The starting design is a 63-residue minibinder that rests its third and fourth helices, and the loop between them, against a bacterial PemK/MazF family toxin from a type II toxin-antitoxin system. All structures and binding outcomes here come from computational prediction, and none has been measured experimentally.

Target sequence: MPAKPRRGEVVLVPFPFADLTATKVRPALILSSALYHRTEPDLIVAAITSHVNAHQGPTDYLLQEWQQAGLVAPSLVKVSLATLEPGLVRHRLGHLAARDLREVERKLKLALEL

Starting binder sequence: DIYEEILKKKKNADELREFLKTNKIDKQAAIRLILVLLASPDYDSEKYDEFEDVLMDFIDKNQ

Computed backbone of the complex, before any changes:
């Protein structure tokens, strides 16, 4: 069995929509820790979008190294979280640079008041 | 970007399928086409919804 994607990896997943009638693939960031992956069956992910001008709020983070993440355009990580089964990961695209991951962590803390 | 031009020039899903077959597109190129499709302003159009289905089916069959 392939190993679960790790925290900081960028993957292509069927990300749920509000209408729930269609599930289209989207890039997403793996947030869940190694401890979580050892003790729980799912992944925790954050949404990624290249539509950076549609809405950018104070908890969004614009990736500095989007090419290293395996993306094709400047992209936001949104604190739009979901859990999903690892078997739903369609492809592994790349990994955030350490600086980008640290900034996402700050945005997550901001969004959750931690 | 050549991938963006490819998507814009295909009229429908059948043309995209034929392009993938004729040009012996590999898995990585198909994934890049999906990412370019999702970055497009037209990503939510009916045409691009069908294109996403074609590309994902192609990738699944070329495991």
């Amino acid at each position: 069995m392939p190993a679960k994607p790790r925290r900081g990896e960028v993957v292509l997943v069927p990300f749920p929509f509000a209408d729930l009638t269609a599930t289209k693939v989207r890039p997403a960031l793996i947030l869940s820790s190694a401890l979580y992956h050892r003790t729980e069956p799912d992944l925790i992910v954050a949404a990624i979008t290249s539509h950076v001008n549609a809405h950018q709020g104070p908890t969004d983070y614009l990736l500095q190294e989007w090419q290293q993440a395996g993306l094709v355009a400047p992209s936001l990580v949104k604190v739009s979280l979901a859990t999903l089964e690892p078997g739903l990961v369609r492809h592994r695209l790349g990994h955030l640079a350490a600086r980008d991951l640290r900034e996402v962590e700050r945005k997550l803390k901001l969004a959750l008041e931690l | 970007d050549i991938y963006e031009e490819i998507l814009k020039k295909k009229k429908n899903a059948d043309e995209l399928r034929e392009f993938l077959k004729t040009n012996k597109i590999d898995k990585q190129a198909a994934i890049r086409l999906i990412l370019v499709l999702l970055a497009s302003p037209d990503y939510d159009s009916e045409k691009y919804d069908e294109f996403e289905d074609v590309l994902m089916d192609f990738i699944d069959k070329n495991q």

On the binder's third helix, K27 and I31 lie against target H91, while R32, L35 and V36 gather around target V72, with L35 also reaching L93. Binder L38 touches target R26 and makes a backbone hydrogen bond to H51. In the binder's loop, Y43 meets target H51 and D49 meets K24. Its fourth helix sets E52 against target K24 and V25, M56 against V25 and R90, and I59 against H91, while D60 forms a salt bridge with R90.

Each variant is built on the parent sequence, the best design so far, and compared with it. Mutations are always in the binder.

## An isomer and a glycine

What follows from I to L at position 31 and A to G at position 39, both in the third helix? Predicted binding is reduced. L31 still contacts target H91, and binder M56 gains target L12, but G39 loses alanine's faint contacts with target V72 and A73. Leucine's different branching may fit less well, or glycine may loosen the helix.

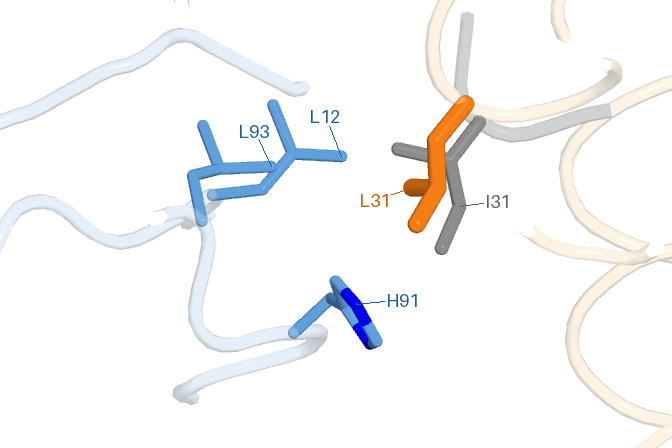
I to L at position 31 near target L12, H91 and L93, with the old side chain gray, the new one orange and target residues blue. The close-ups each come from a single predicted structure, whose polar contacts are dashed; the discussion ignores those that don't recur across predictions.

## A ring at 35, an amide at 52

How does the binder take L to F at position 35 with E to N at position 52? It is expected to be a much weaker binder, with no reliable placement on the target. In the parent, L35 nestles against target V72 and L93, and E52 hydrogen-bonds to the backbone of target V25. A ring may crowd the first site, and asparagine may fall short of the second.

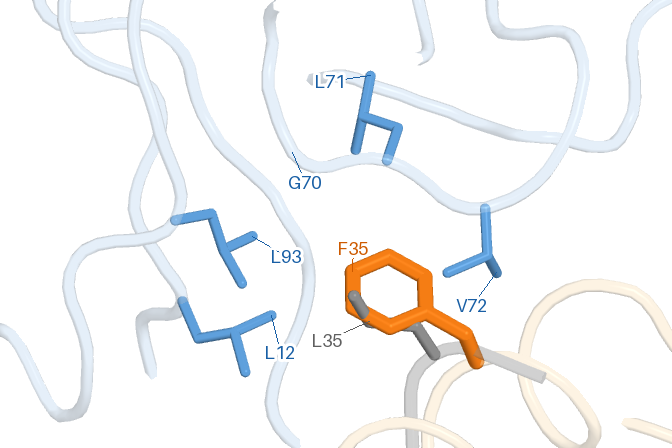
L to F at position 35, beside target L12, V72 and L93.

## A methyl at 35

What about L to A at position 35, with Q to T at position 63, the binder's C-terminus? The predicted effect is strongly negative, and the bound arrangement is again uncertain. Q63 only grazes target H91 in the parent, so the likelier cause is removing leucine's hydrophobic bulk from target V72 and L93.

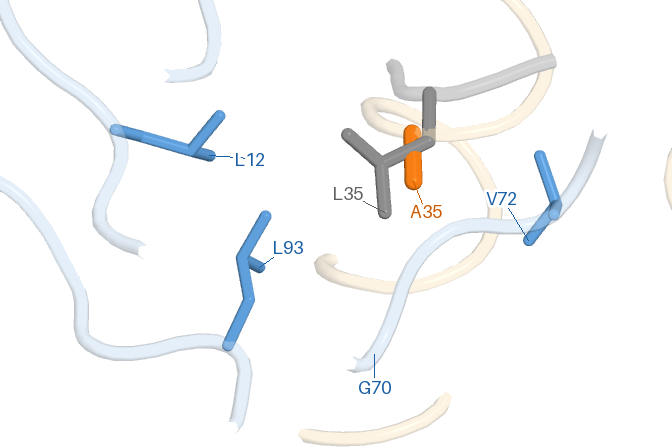
L to A at position 35, with target L12, V72 and L93 nearby.

## Leucine for lysine

Does K to L at position 27, in the third helix, make a difference alone? Predicted affinity increases, and this variant becomes the parent sequence. Both side chains lie against target H91, but leucine offers a nonpolar surface without a positive charge, which plausibly suits a histidine next to target R90. Binder Q63 also gains hydrogen bonds to target H91 and the R90 backbone, although binder L38 loses touch with target R26.

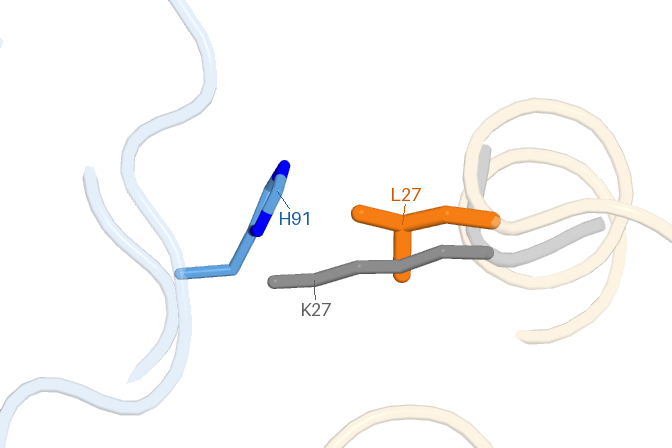
K to L at position 27, next to target H91.

## Across helix and loop

What comes of R to N at position 32, I to F at position 34 and Y to E at position 43? Together they are predicted to improve binding, and all three are carried forward. N32 retreats from target V72, but F34 covers target L12 and V25, where isoleucine only brushed L12. In the loop, E43 turns tyrosine's packing against target R26 into a salt bridge and adds a hydrogen bond to H51. Binder E52 also pairs with R26, giving up its bond to the V25 backbone. Fuller hydrophobic cover and complementary charge could both contribute.

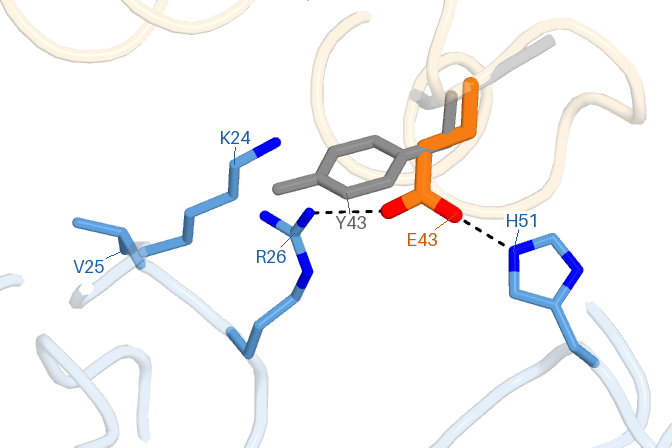
Y to E at position 43, among target K24, V25, R26 and H51.

## Three larger side chains

How do A to N at position 39, D to Y at position 49 and M to W at position 56 fare? Predicted binding is sharply reduced. N39 gains a hydrogen bond to target S50, and W56 adds target L12 to methionine's contacts. However, Y49 gives up a salt bridge with target K24, which binder E43 and D44 take over. Binder V36 leaves target V72, L38 loses its backbone bond to target H51, and E52 parts from target R26. The extra bulk may unseat the helices.

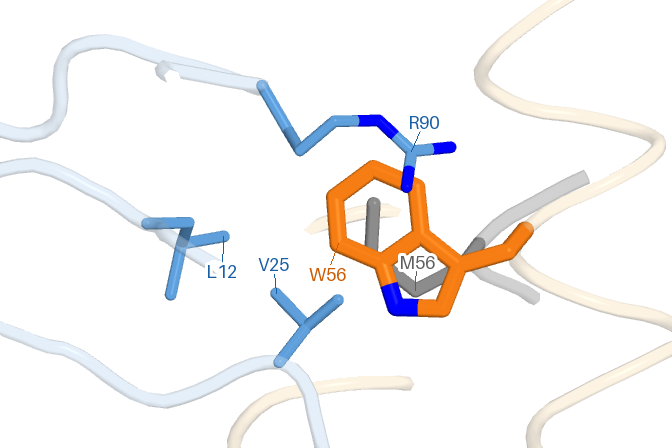
M to W at position 56, facing target L12, V25 and R90.

## Two smaller side chains

What happens with I to V at position 31 and E to G at position 50, in the loop? The variant is expected to be a stronger binder and becomes the parent sequence. V31 keeps the contact with target H91, and neither residue at 50 steadily touches the target. The salt bridge to target K24 passes from binder D49 to D44. Valine may fit more neatly, or glycine may let the loop rearrange, but the contacts do not settle the cause.

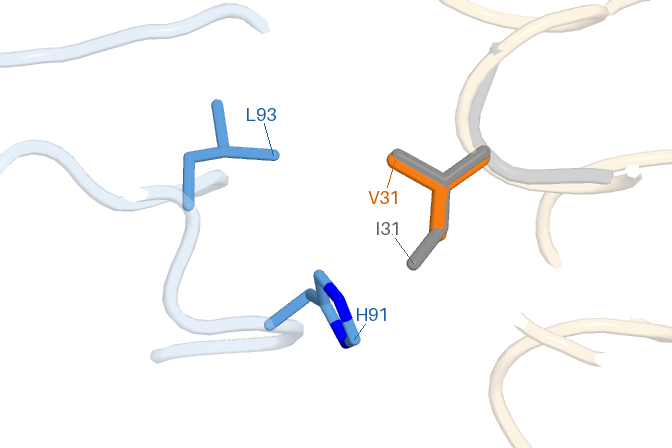
I to V at position 31, near target H91 and L93.

## Acid lengths and the C-terminus

What is the effect of D to E at position 44, E to D at position 52 and Q to K at position 63? Predicted affinity decreases. E44 preserves the salt bridge to target K24, but the shorter D52 no longer reaches target R26. K63 keeps the bond to the target's R90 backbone while losing the one to H91. Keeping a charge may not be enough if its reach changes.

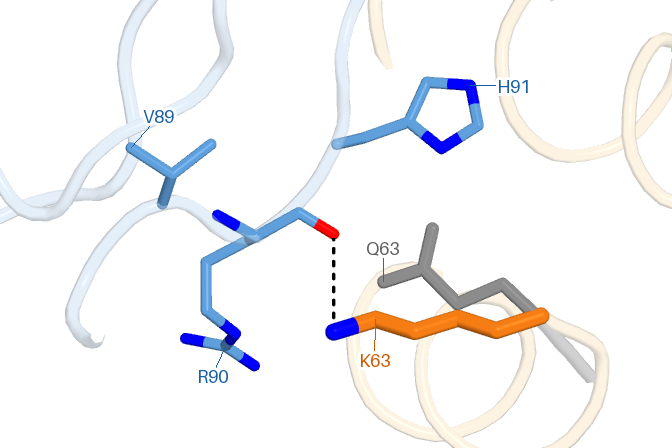
Q to K at position 63, alongside target V89, R90 and H91.

## Tyrosine at 35

Where do L to Y at position 35, D to N at position 60 and Q to D at position 63 lead? They are predicted to impair binding severely, and the binder sits differently. Y35 leaves target L93, touching L12, P27 and V72 and hydrogen-bonding to the V72 backbone. Neutral N60 loses the salt bridge with target R90, and D63 loses both of glutamine's hydrogen bonds. Every replacement of L35 has come with other mutations, but the pattern suggests a site sized for leucine.

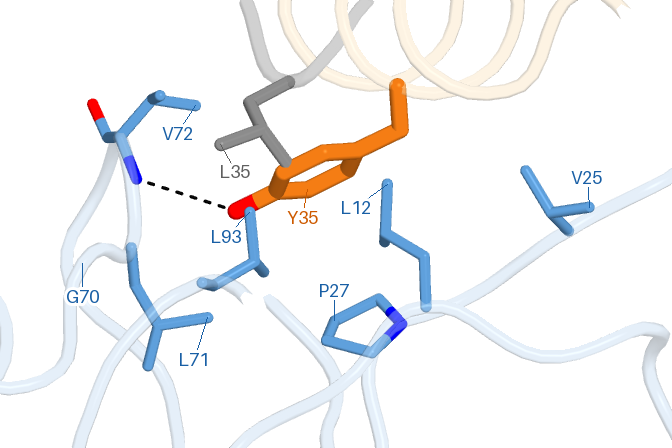
L to Y at position 35, surrounded by target L12, P27, V72 and L93.

## Moving a negative charge

What about E to L at position 43 with Q to E at position 63? Predicted binding is essentially unchanged, so the parent sequence stays. L43 only skims target R26, losing the salt bridge, and binder D44 lets go of target K24. E63 keeps just the hydrogen bond to target H91. The loop's salt bridges may be dispensable, or a new acid near target R90 may offset their loss.

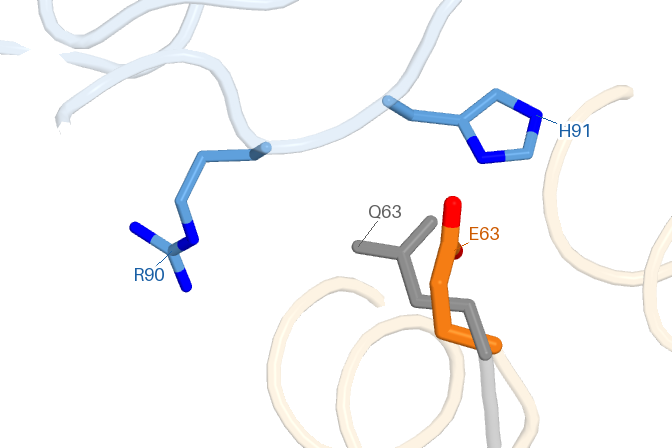
Q to E at position 63, beside target R90 and H91.

## Glycine at 31

How does the design respond to V to G at position 31, E to D at position 43 and D to Q at position 60? The predicted effect is heavily negative, with no dependable binding arrangement. Glycine removes the side chain that meets target H91, D43 shortens the acid paired with target R26, and Q60 removes the charge paired with target R90. Any of these could contribute.

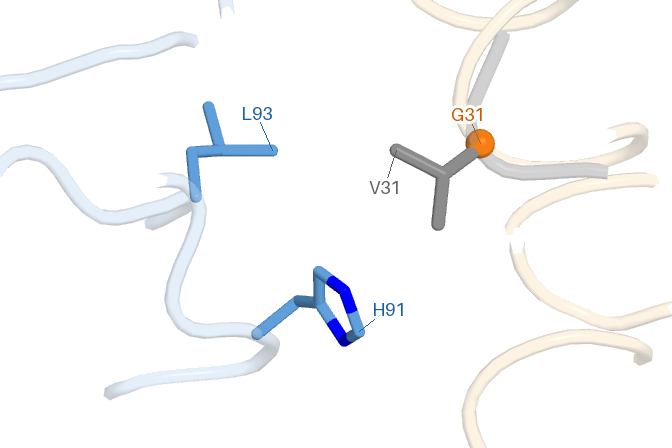
V to G at position 31 near target H91 and L93, with the variant overlaid on the parent's pose.

## Histidine at 31

What does V to H at position 31 do by itself? Predicted affinity decreases steeply, and the binder's position becomes uncertain. Here a single mutation is responsible. Valine tucks against target H91, and a larger, polar ring probably suits neither the space nor the nonpolar neighbors, target L12 and L93.

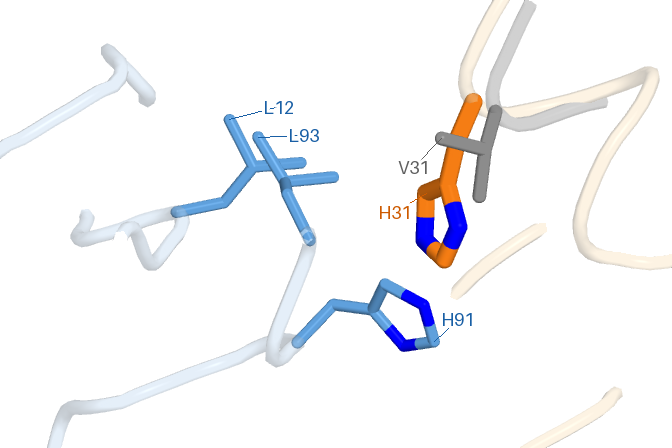
V to H at position 31, near target L12, H91 and L93.

## Phenylalanine at 31

And V to F at position 31, with A to I at position 39? This is expected to be a far weaker binder, again without a trustworthy placement. A nonpolar ring replaces the valine against target H91, while isoleucine enlarges an alanine lying close to target S50, H51 and A73. Crowding at either site is plausible.

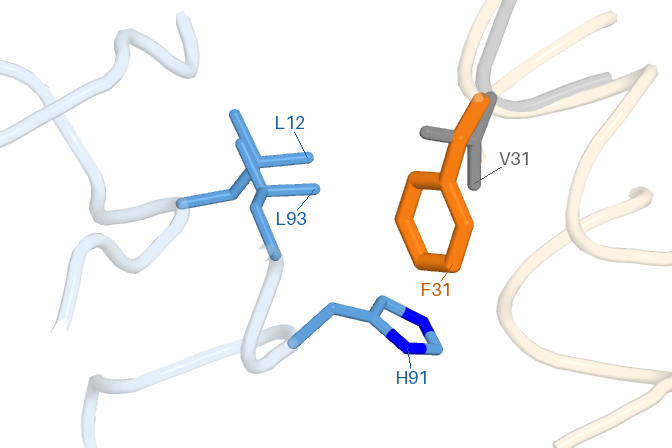
V to F at position 31, with target L12, H91 and L93 around it.

## Positions 34 and 38

What results from F to V at position 34 and L to H at position 38? Predicted binding is greatly reduced. V34 loses target V25 and hardly reaches L12. H38 keeps target R26 and the backbone bond to H51, but exchanges contact with P27 for a hydrogen bond to the V25 backbone. Binder E43 and E52 gain hydrogen bonds too, yet these apparently cannot replace the lost hydrophobic contact.

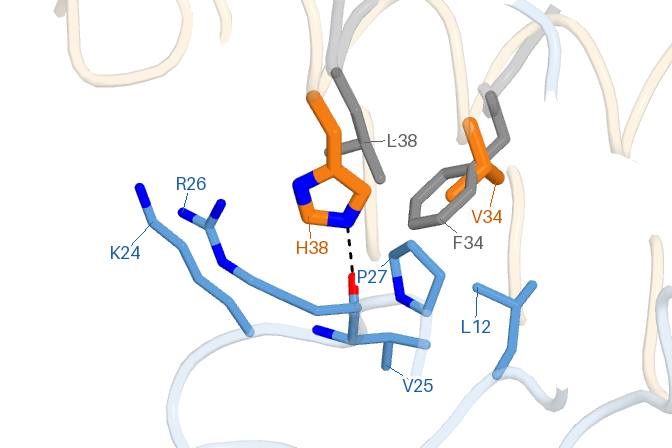
L to H at position 38 and F to V at position 34, beside target L12, V25, R26 and P27.

## Positions 34, 36 and 63

How does F to V at position 34 fare with V to I at position 36 and Q to E at position 63? The combination is predicted to impair binding greatly. I36 keeps the contact with target V72, but V34 only brushes target L12 and V25. E63 loses glutamine's hydrogen bonds, and binder E52 shifts from target R26 to K24 and V25. Since E63 appeared earlier in a neutral variant, the missing ring at 34 is the likelier cause.

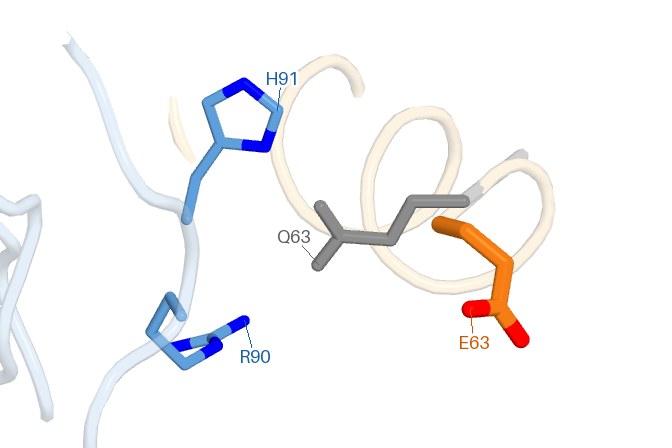
Q to E at position 63, near target R90 and H91.

## Tyrosine at 38

What follows from L to Y at position 38 and D to E at position 44? Predicted affinity decreases by a wide margin. Y38 still lies against target R26 and P27, but bonds to the target backbone at I48 and S50 instead of H51. E44 loses the salt bridge to target K24. That bridge also vanished in the neutral variant, which points toward the bulky, polar ring at 38.

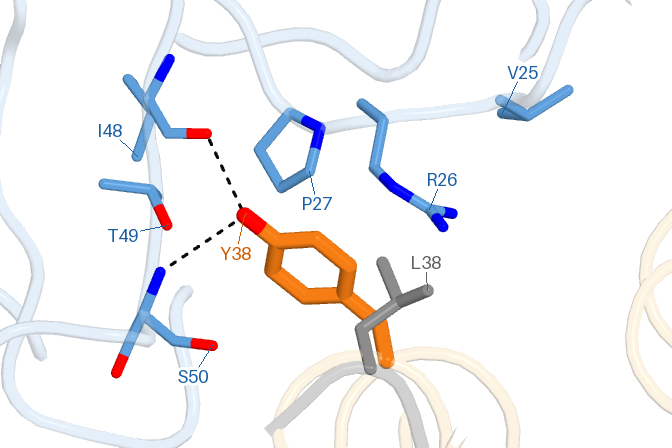
L to Y at position 38, among target R26, P27, I48 and S50.

## A hydroxyl at 34

What does F to Y at position 34 do alone? Its predicted effect is strongly negative. Y34 still covers target L12 and V25 and adds a hydrogen bond to the V25 backbone. Binder E43 loses its salt bridge with target R26, while E52 replaces D44 at target K24. Those loop bridges were lost before with little net change, so the cost may lie in burying a hydroxyl at a hydrophobic site.

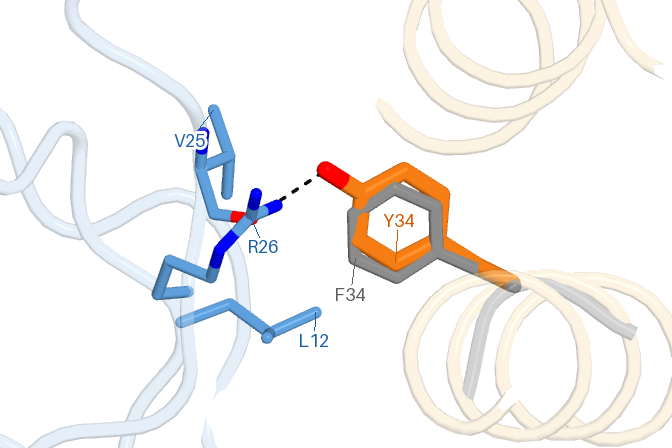
F to Y at position 34, against target L12, V25 and R26.

## What this target wants

The best design carries L27, V31, N32, F34, E43 and G50 in place of the starting residues. It is expected to be a much stronger binder than the start, and its interface is predicted with confidence.

Final binder sequence: DIYEEILKKKKNADELREFLKTNKIDLQAAVNLFLVLLASPDEDSEKYDGFEDVLMDFIDKNQ

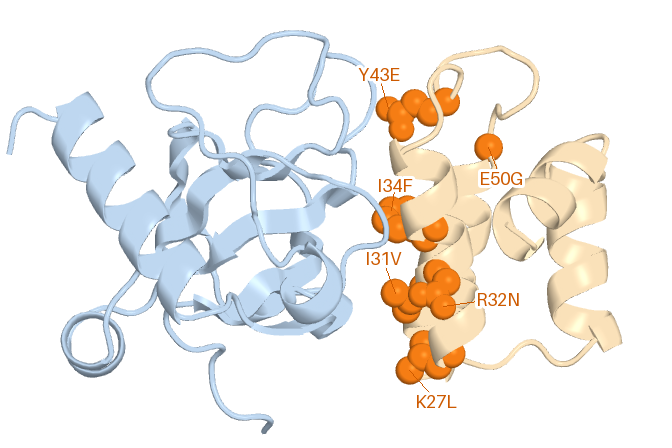
The final complex, with the target pale blue, the binder pale orange and side chains that differ from the start as orange spheres.

The predictions favor a closely fitted hydrophobic face on the binder's third helix. That means leucine at 27 and a small, branched valine at 31 against target H91, phenylalanine at 34 over target L12 and V25, leucine at 35 against target V72 and L93, and leucine at 38 against target R26 and P27. Binder V36, M56 and I59 extend this nonpolar surface, and alanine remains the preferred residue at 39.

Around that core, they favor acids facing the target's basic residues: binder E52 and E43 with target R26, D44 with K24, and D60 with R90. The loop pair at 43 and 44 appears the more negotiable. Binder Q63 supplies hydrogen bonds to target H91 and the R90 backbone.

The predictions argue most directly against histidine at 31 and tyrosine at 34, each tested alone. Combined mutations also caution against shrinking 34, resizing 35, placing rings at 31, 38 or 56, shortening 52 and neutralizing 60. Throughout, an added hydrogen bond is a poor trade in predicted binding when it disturbs the hydrophobic fit.